# Mutating a minibinder against a polymerase beta nucleotidyltransferase domain

Our target was a polymerase beta nucleotidyltransferase domain-containing protein from Verrucomicrobiota.

Target sequence: MSVEGISELKETAVAYQAAVQFPALNDPRYPVHRVARSLDPYLRVIVERFQPERIILFGSYAYGQPDEHSDFDLLIIRRNIISEKASNMEIAGAFWDVPGQRPSFTILSKTPERIADRLAVKSPFYEEILGKGLEVYVAS

Starting binder: MTRIRFLKGDRELEEILIEPEEPVLFTIQKTLERLIQEGKLSSEVTVIVTDPNGKQKIYNVVLPQ

Backbone model:
């Protein structure tokens, strides 16, 4: 037996870390399906760190014609945030934990109440996002 | 908040307040499309955008057929 590095090598309880899945990314009706692997790890970081209620992909990767300069545009619906700006920065900061080349993002944080307010006044921007966007995550 | 007003002559058809992330020109386009679809607008409209500092920009829009 070789070692002091003893068999305290515990089998890691990886099973308790069952990763959240994002099957909506693979829907061939949405341009994002061609690059789902580029977005998937970032969505996982968002869900695991911030437990949002919903994540909606909007913009060119949801209903447009994306190119090499296009952002992944994400609406993150969260409760109990100090401010929308602080939440955006907090989420973008967490992306440093994803290895590899990082894509460009636009992050918009809103509470459910603020989304409801924008829809009540018929904001075309939020009506388009909620009507045409791809809901990539909903909390259970 | 940016304020966007839609006027036919001296009559206000619609007023919309938007937040900084909401695109002004997109909002104008979609609101005009809706007003046309609702039968409230068929020809010309003046659109007045007032930013939070009170500075105004005026668009005189002639609608296509």
């Amino acid at each position: 037996m070789s070692v002091e590095g003893i068999s305290e090598l515990k089998e890691t309880a990886v099973a308790y870390q069952a990763a959240v899945q994002f099957p909506a990314l693979n829907d061939p009706r949405y341009p994002v399906h061609r690059v789902a692997r580029s977005l998937d790890p970032y969505l996982r970081v968002i869900v695991e760190r911030f437990q949002p209620e919903r994540i909606i992909l909007f913009g060119s990767y949801a209903y447009g014609q994306p190119d090499e300069h296009s952002d992944f545009d994400l609406l993150i619906i969260r409760r109990n945030i100090i401010s929308e700006k602080a939440s955006n920065m907090e989420i973008a900061g967490a992306f440093w934990d994803v290895p590899g080349q990082r894509p460009s993002f636009t992050i918009l944080s809103k509470t459910p109440e603020r989304i409801a307010d924008r829809l009540a006044v018929k904001s075309p921007f939020y009506e388009e996002i909620l009507g045409k966007g791809l809901e990539v995550y909903v909390a259970s | 908040m940016t304020r966007i007003r839609f006027l036919k002559g001296d009559r206000e058809l619609e007023e919309i307040l938007i937040e900084p992330e909401e695109p002004v020109l997109f909002t104008i386009q979609k609101t005009l499309e809706r007003l046309i679809q609702e039968g409230k607008l068929s020809s010309e409209v003046t659109v007045i955008v007032t930013d939070p500092n009170g500075k105004q920009k005026i668009y005189n829009v002639v609608l296509p057929q």

Nothing here was measured: every structure and every effect on binding is a computational prediction.

## Round 1: E19I + F26N

We began with E19I + F26N in the binder, and the predicted outcome was a steep decline in binding. E19, in a loop, had formed salt bridges with target K110 and R114, while F26, on the first helix, had rested against target P124 and E128. The mutant could not be placed reliably on the target. Losing either the negative charge or the aromatic ring might explain that, and we kept the starting sequence as the parent.

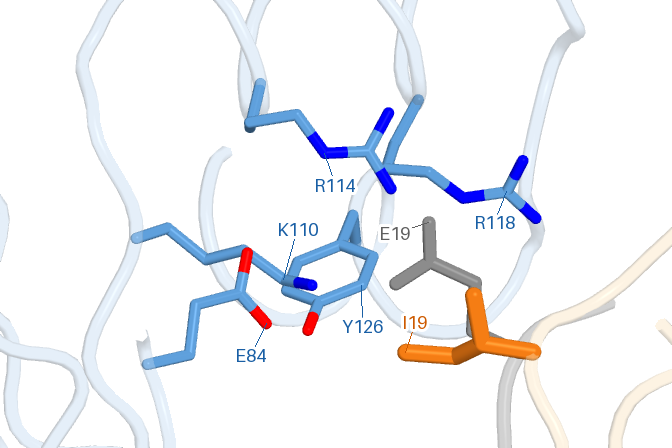
E19I, overlaid on the parent's pose near target K110, R114 and R118, with the old side chain gray, the new one orange and target residues blue. Dashes in these pictures mark polar contacts in a single prediction; some don't hold up in repeat predictions, and the text doesn't count them.

## Round 2: E38A

For mutant E38A, predicted binding was preserved. Neither glutamate nor alanine at this helix position made lasting contact with the target, so the charge appeared dispensable. With nothing gained, the parent sequence stayed.

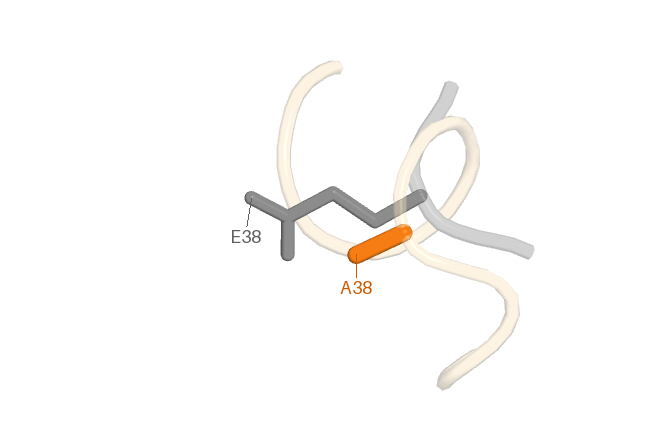
E38A, with no target residue close enough to draw.

## Round 3: N60H

With N60H, the modelled interaction was undisturbed. This position on the binder's fourth strand did not steadily engage the target with either side chain, and we left the mutation behind.

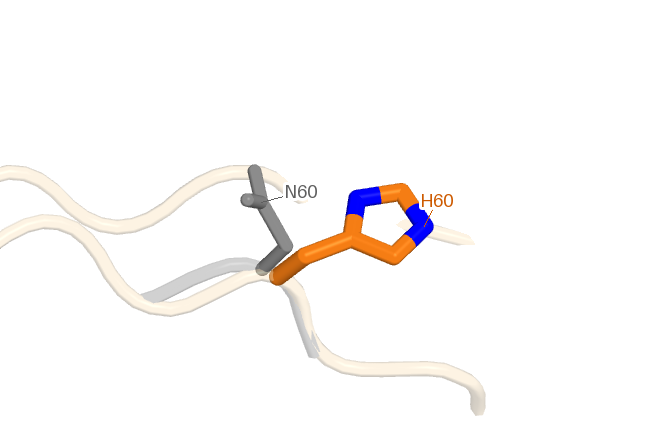
N60H, with no target residue near enough to show.

## Round 4: E14Y + E15S

Once E14Y + E15S was introduced, the design became a tighter binder in the prediction. Both glutamates, on the second strand, had lacked stable target contacts. S15 still had none, but Y14 formed a hydrogen bond to the backbone of target V121. Tyrosine's long reach and hydroxyl group offer a plausible explanation, although the mutations were not tested separately. This became the parent sequence.

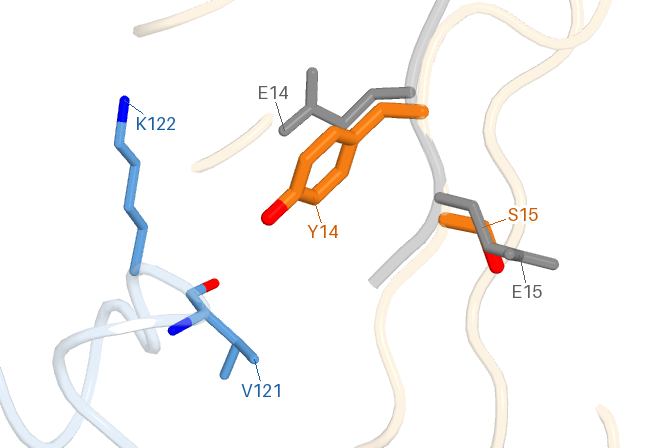
E14Y + E15S beside target V121 and K122.

## Round 5: E22S + T31I

Per the model, E22S + T31I probably impaired recognition of the target severely. The binder's loop residue E22 had made a salt bridge with target R118, hydrogen-bonded to S123 and lain against F125 and Y126. Binder T31, on the helix, had only grazed target P124. No dependable binding arrangement emerged for the mutant. Short, uncharged serine seemed a poor substitute for E22, but this round alone could not assign the blame. We dropped the pair.

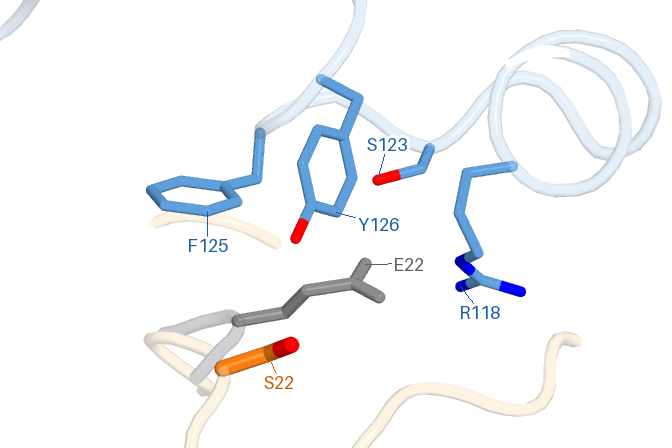
E22S, overlaid on the parent's pose, with target R118, S123, F125 and Y126.

## Round 6: E21Y

Next we made E21Y, and predicted binding declined. In the binder's loop, E21 had formed a salt bridge with target K110, hydrogen-bonded to Y126 and touched L108, though it sat near the like-charged E84. Tyrosine hydrogen-bonded to target K110 and Y126 and leaned on L108 and F125. Binder I16 and E19 also gained contacts, with target S123 and Y126 respectively. These contacts did not readily explain the decline, and we kept E21.

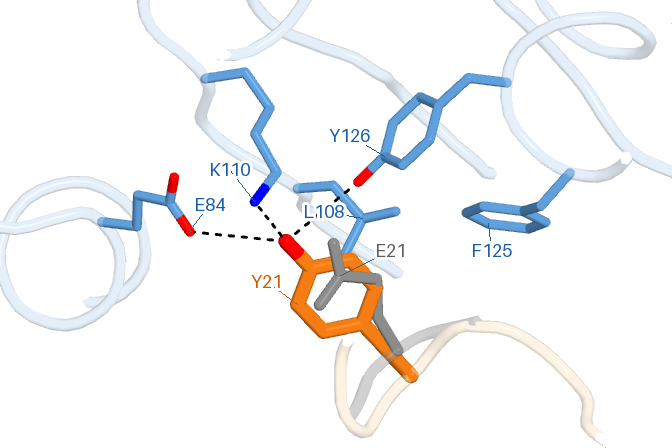
E21Y among target E84, L108, K110, F125 and Y126.

## Round 7: E19Q + P23T

For mutant E19Q + P23T, predicted binding was greatly diminished, and the complex could not be modelled with confidence. Glutamine kept the size of binder E19 but lacked the charge that paired with target K110 and R114. Threonine replaced a proline that had nestled against target F125 and may have stiffened the binder's loop. Either loss could have mattered, and the parent sequence stood.

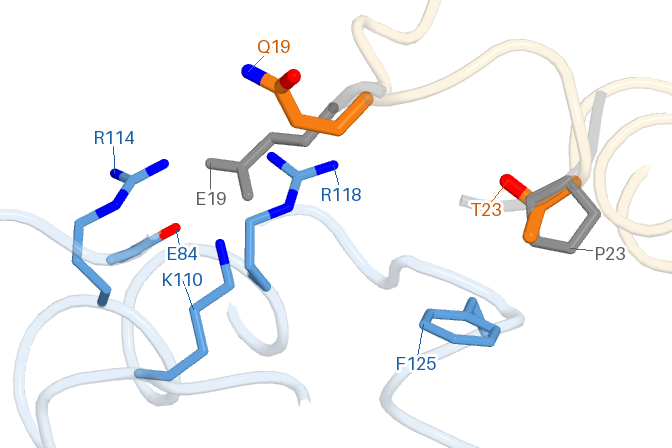
E19Q + P23T, overlaid on the parent's pose near target K110, R114, R118 and F125.

## Round 8: F26I

Due to F26I, the modelled interaction was badly undermined. The phenylalanine ring had covered target P124, F125 and E128, whereas isoleucine held no lasting contact. Binder E21 also stopped packing against target Y126. Being hydrophobic was evidently not enough here, and the ring's reach and flat shape probably mattered. We retained F26.

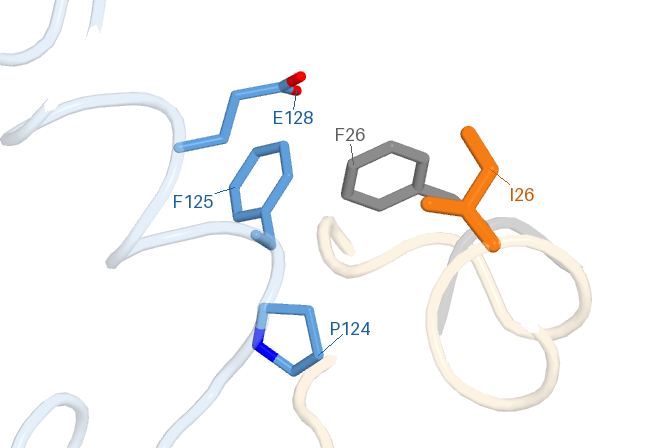
F26I opposite target P124, F125 and E128.

## Round 9: E22N + P23W

Once E22N + P23W was introduced, the design was predicted to be a far weaker binder, with no trustworthy position on the target. Asparagine could not reproduce the salt bridge from binder E22 to target R118, and tryptophan put a bulky ring where a compact proline had met target F125. Both were plausible causes, and neither mutation went forward.

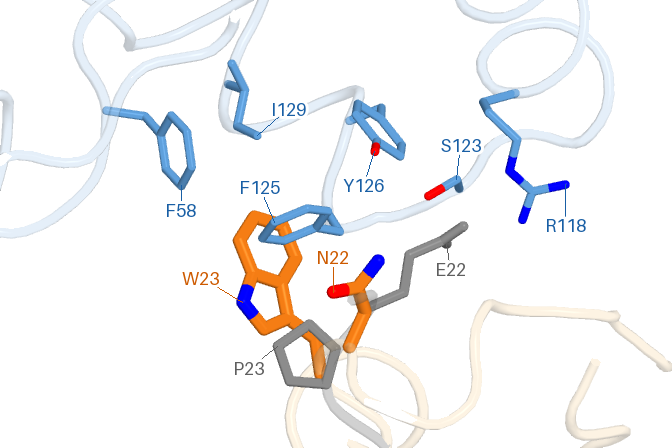
E22N + P23W, overlaid on the parent's pose near target R118, S123, F125 and Y126.

## Round 10: E21D + F26W

The model indicated that E21D + F26W probably impaired recognition heavily. The shorter D21 kept the salt bridge to target K110 and the hydrogen bond to Y126, but no longer packed against L108 or Y126. W26 touched the same target residues as phenylalanine had, while binder K30 lost its contact with target P124. Poorer packing at either site might have been responsible. The parent sequence stayed.

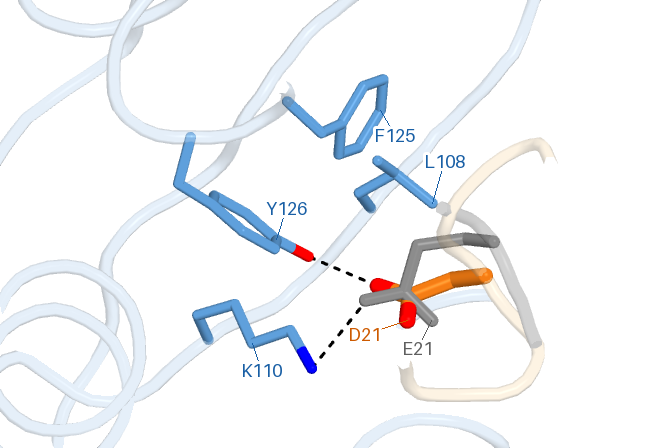
E21D with target L108, K110, F125 and Y126.

## Round 11: E21R

We then made E21R, and the predicted outcome was a sharp fall in binding. The links to target K110 and Y126 disappeared, the binder shifted, and arginine only brushed target N88, I107, L108 and F125. A long, positive side chain was probably unwelcome beside the positive K110, and we set it aside.

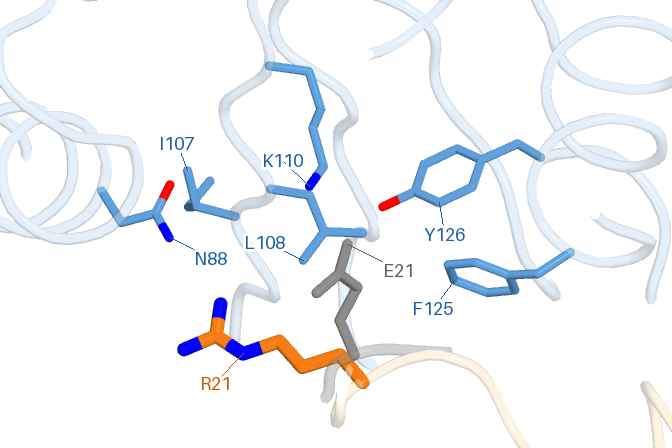
E21R near target N88, I107, L108, K110 and F125.

## Round 12: E21A

For mutant E21A, predicted binding was diminished. Alanine kept only the contact with target L108, and a new hydrogen bond from binder E19 to target Y126 apparently did not compensate. A methyl group seemed to offer too little packing to make up for the lost polar contacts, so E21 remained.

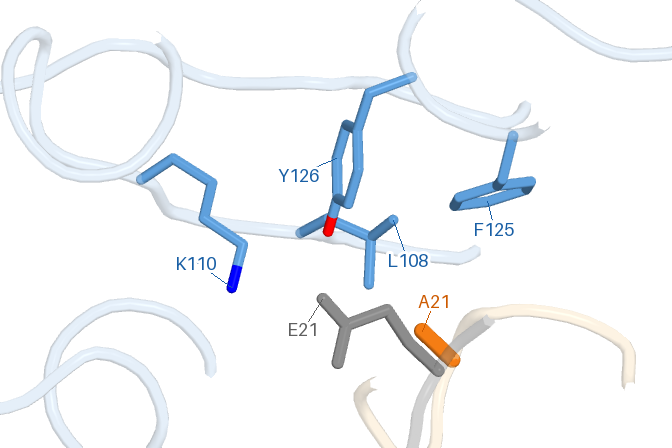
E21A facing target L108, K110, F125 and Y126.

## Round 13: E21I

With E21I, the modelled interaction was essentially undisturbed. Isoleucine gave up the polar contacts but settled against target L108 and F125. Meanwhile, binder I16 packed against target S123, and binder E19 both packed against and hydrogen-bonded to target Y126. The salt bridge at position 21 was therefore replaceable, perhaps by nonpolar packing of the right size. A tie left the parent sequence unchanged.

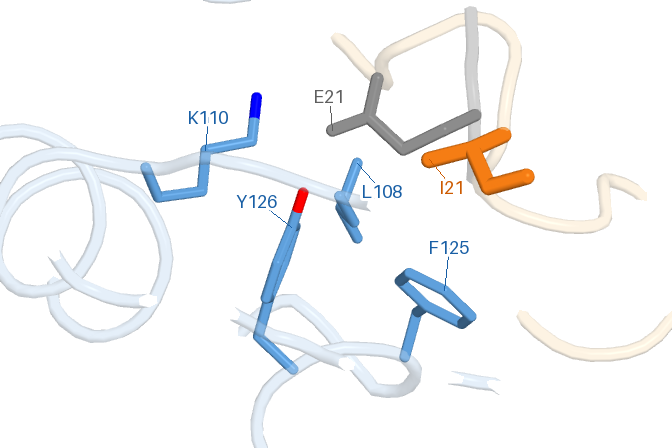
E21I alongside target L108, K110, F125 and Y126.

## Round 14: Y14L + R34D

Once Y14L + R34D was introduced, the design became a much weaker binder in the model. Leucine lacked the hydroxyl for Y14's hydrogen bond to target V121. On the binder's helix, R34 had hydrogen-bonded to the backbone of target K122 and formed a salt bridge with E127, which aspartate would tend to repel. Neither new residue engaged the target steadily. We could not separate the two losses, and kept both parent residues.

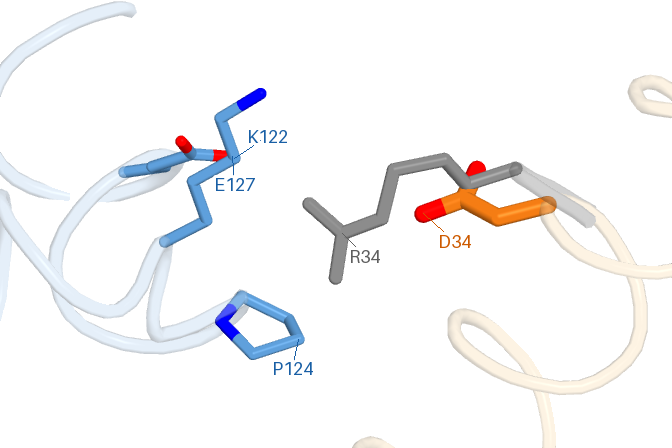
R34D near target K122, P124 and E127.

## Round 15: I16T

Per the model, I16T probably impaired recognition. From the binder's second strand, I16 had lightly touched the target from V121 through P124. The smaller, more polar threonine lost that touch, and binder E21 no longer packed against target Y126. Even glancing nonpolar contact may have helped seat the binder, and I16 stayed.

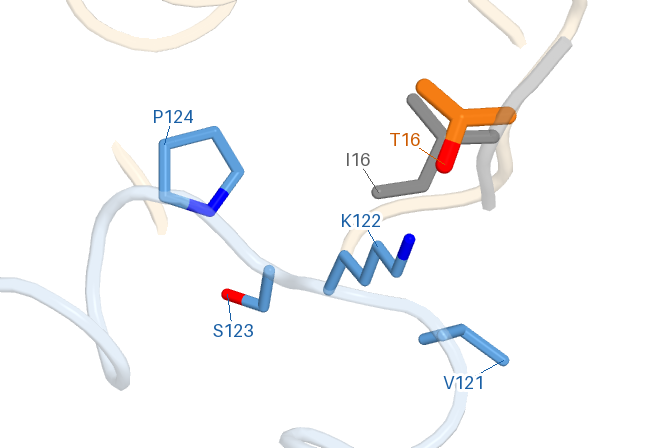
I16T beside target V121, K122, S123 and P124.

## Round 16: T31I

We made T31I on its own, and predicted binding improved. Where threonine had skimmed target P124, isoleucine packed against it, and a larger nonpolar side chain plausibly suited the proline ring. This also pointed to E22S as the likely problem in round 5. The mutant became the parent sequence.

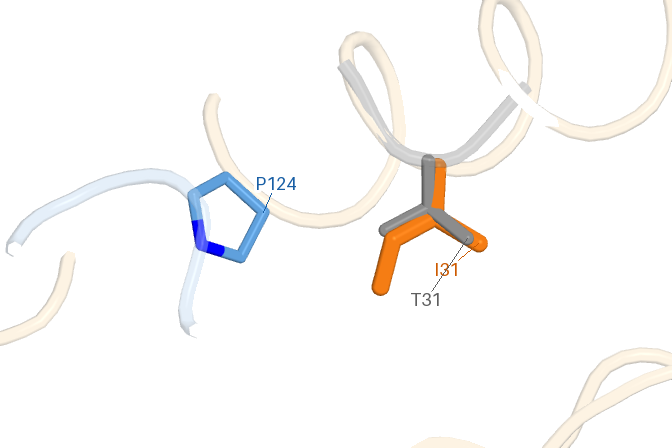
T31I next to target P124.

## Round 17: E22A

For mutant E22A, predicted binding was drastically diminished, and no reliable complex emerged. Alanine could supply neither the salt bridge to target R118 nor the hydrogen bond to S123, and offered little surface for F125 and Y126. With serine and asparagine also present in poorly faring mutants, this suggested that glutamate's length and charge anchored the binder's loop. We kept E22.

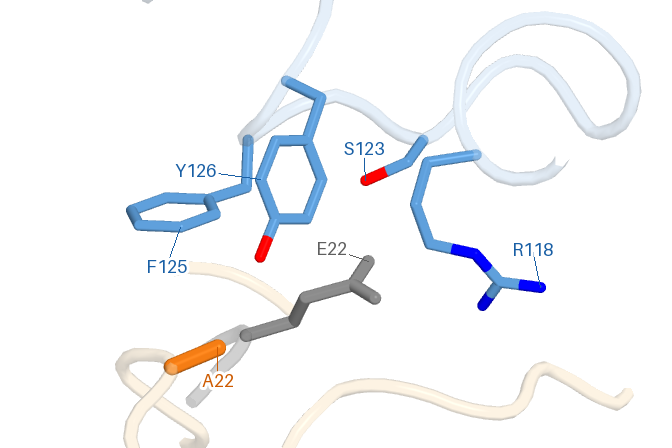
E22A, with target R118, S123, F125 and Y126.

## Round 18: E19W + I31W

Due to E19W + I31W, the modelled interaction was undermined. W19 lay against target K110, R114, R118 and Y126, but the salt bridges were gone. W31 still touched target P124. Binder F26 lost contact with target F125, while binder E21 gained it and no longer sat near target E84. Added bulk may not have repaid the lost charge pairing, though either tryptophan could have contributed. We kept the parent sequence.

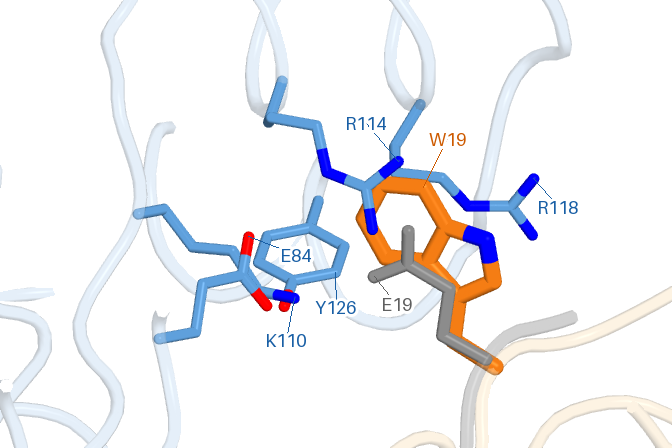
E19W among target E84, K110, R114, R118 and Y126.

## The final design

The best design came from round 16 and carried E14Y + E15S + T31I. It was predicted to bind far better than the starting sequence, with a confidently modelled interface.

Final binder: MTRIRFLKGDRELYSILIEPEEPVLFTIQKILERLIQEGKLSSEVTVIVTDPNGKQKIYNVVLPQ

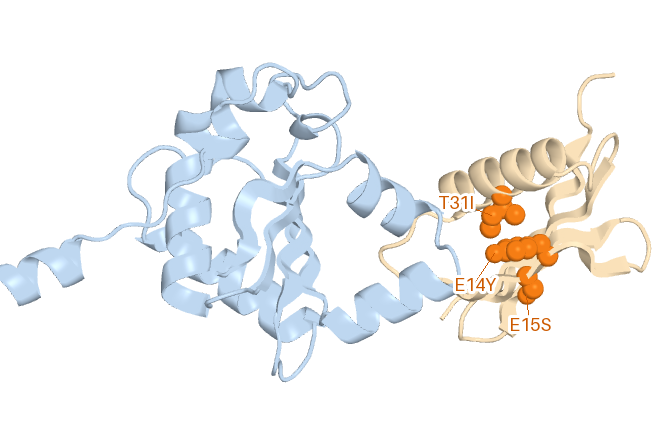
The final complex, with the target pale blue, the binder pale orange and the side chains of E14Y + E15S + T31I as orange spheres.

## What this target wanted from a binder

The predictions favored an acidic binder loop facing target K110, R114 and R118. Glutamate at binder position 22 had the strongest support. E19 and P23 also looked worth keeping, although they were only changed alongside other residues. Position 21 accepted glutamate or isoleucine, while alanine, tyrosine and especially arginine were predicted to weaken binding.

Around target P124 and F125, the predictions favored close nonpolar packing from the binder: phenylalanine at 26 and isoleucine at 16 and 31, with T27 and K30 also resting on P124. Binder L17 added a backbone hydrogen bond to target R118. The preferred design also had Y14 reaching the backbone of target V121, and R34 engaging target K122 and E127, though neither was tested alone.

The changes to avoid, on these predictions, were removing the glutamate at 22, placing a positive charge at 21, and shrinking the side chains at 16 or 26. Every pair that introduced tryptophan also fared worse, so extra bulk offered no evident shortcut.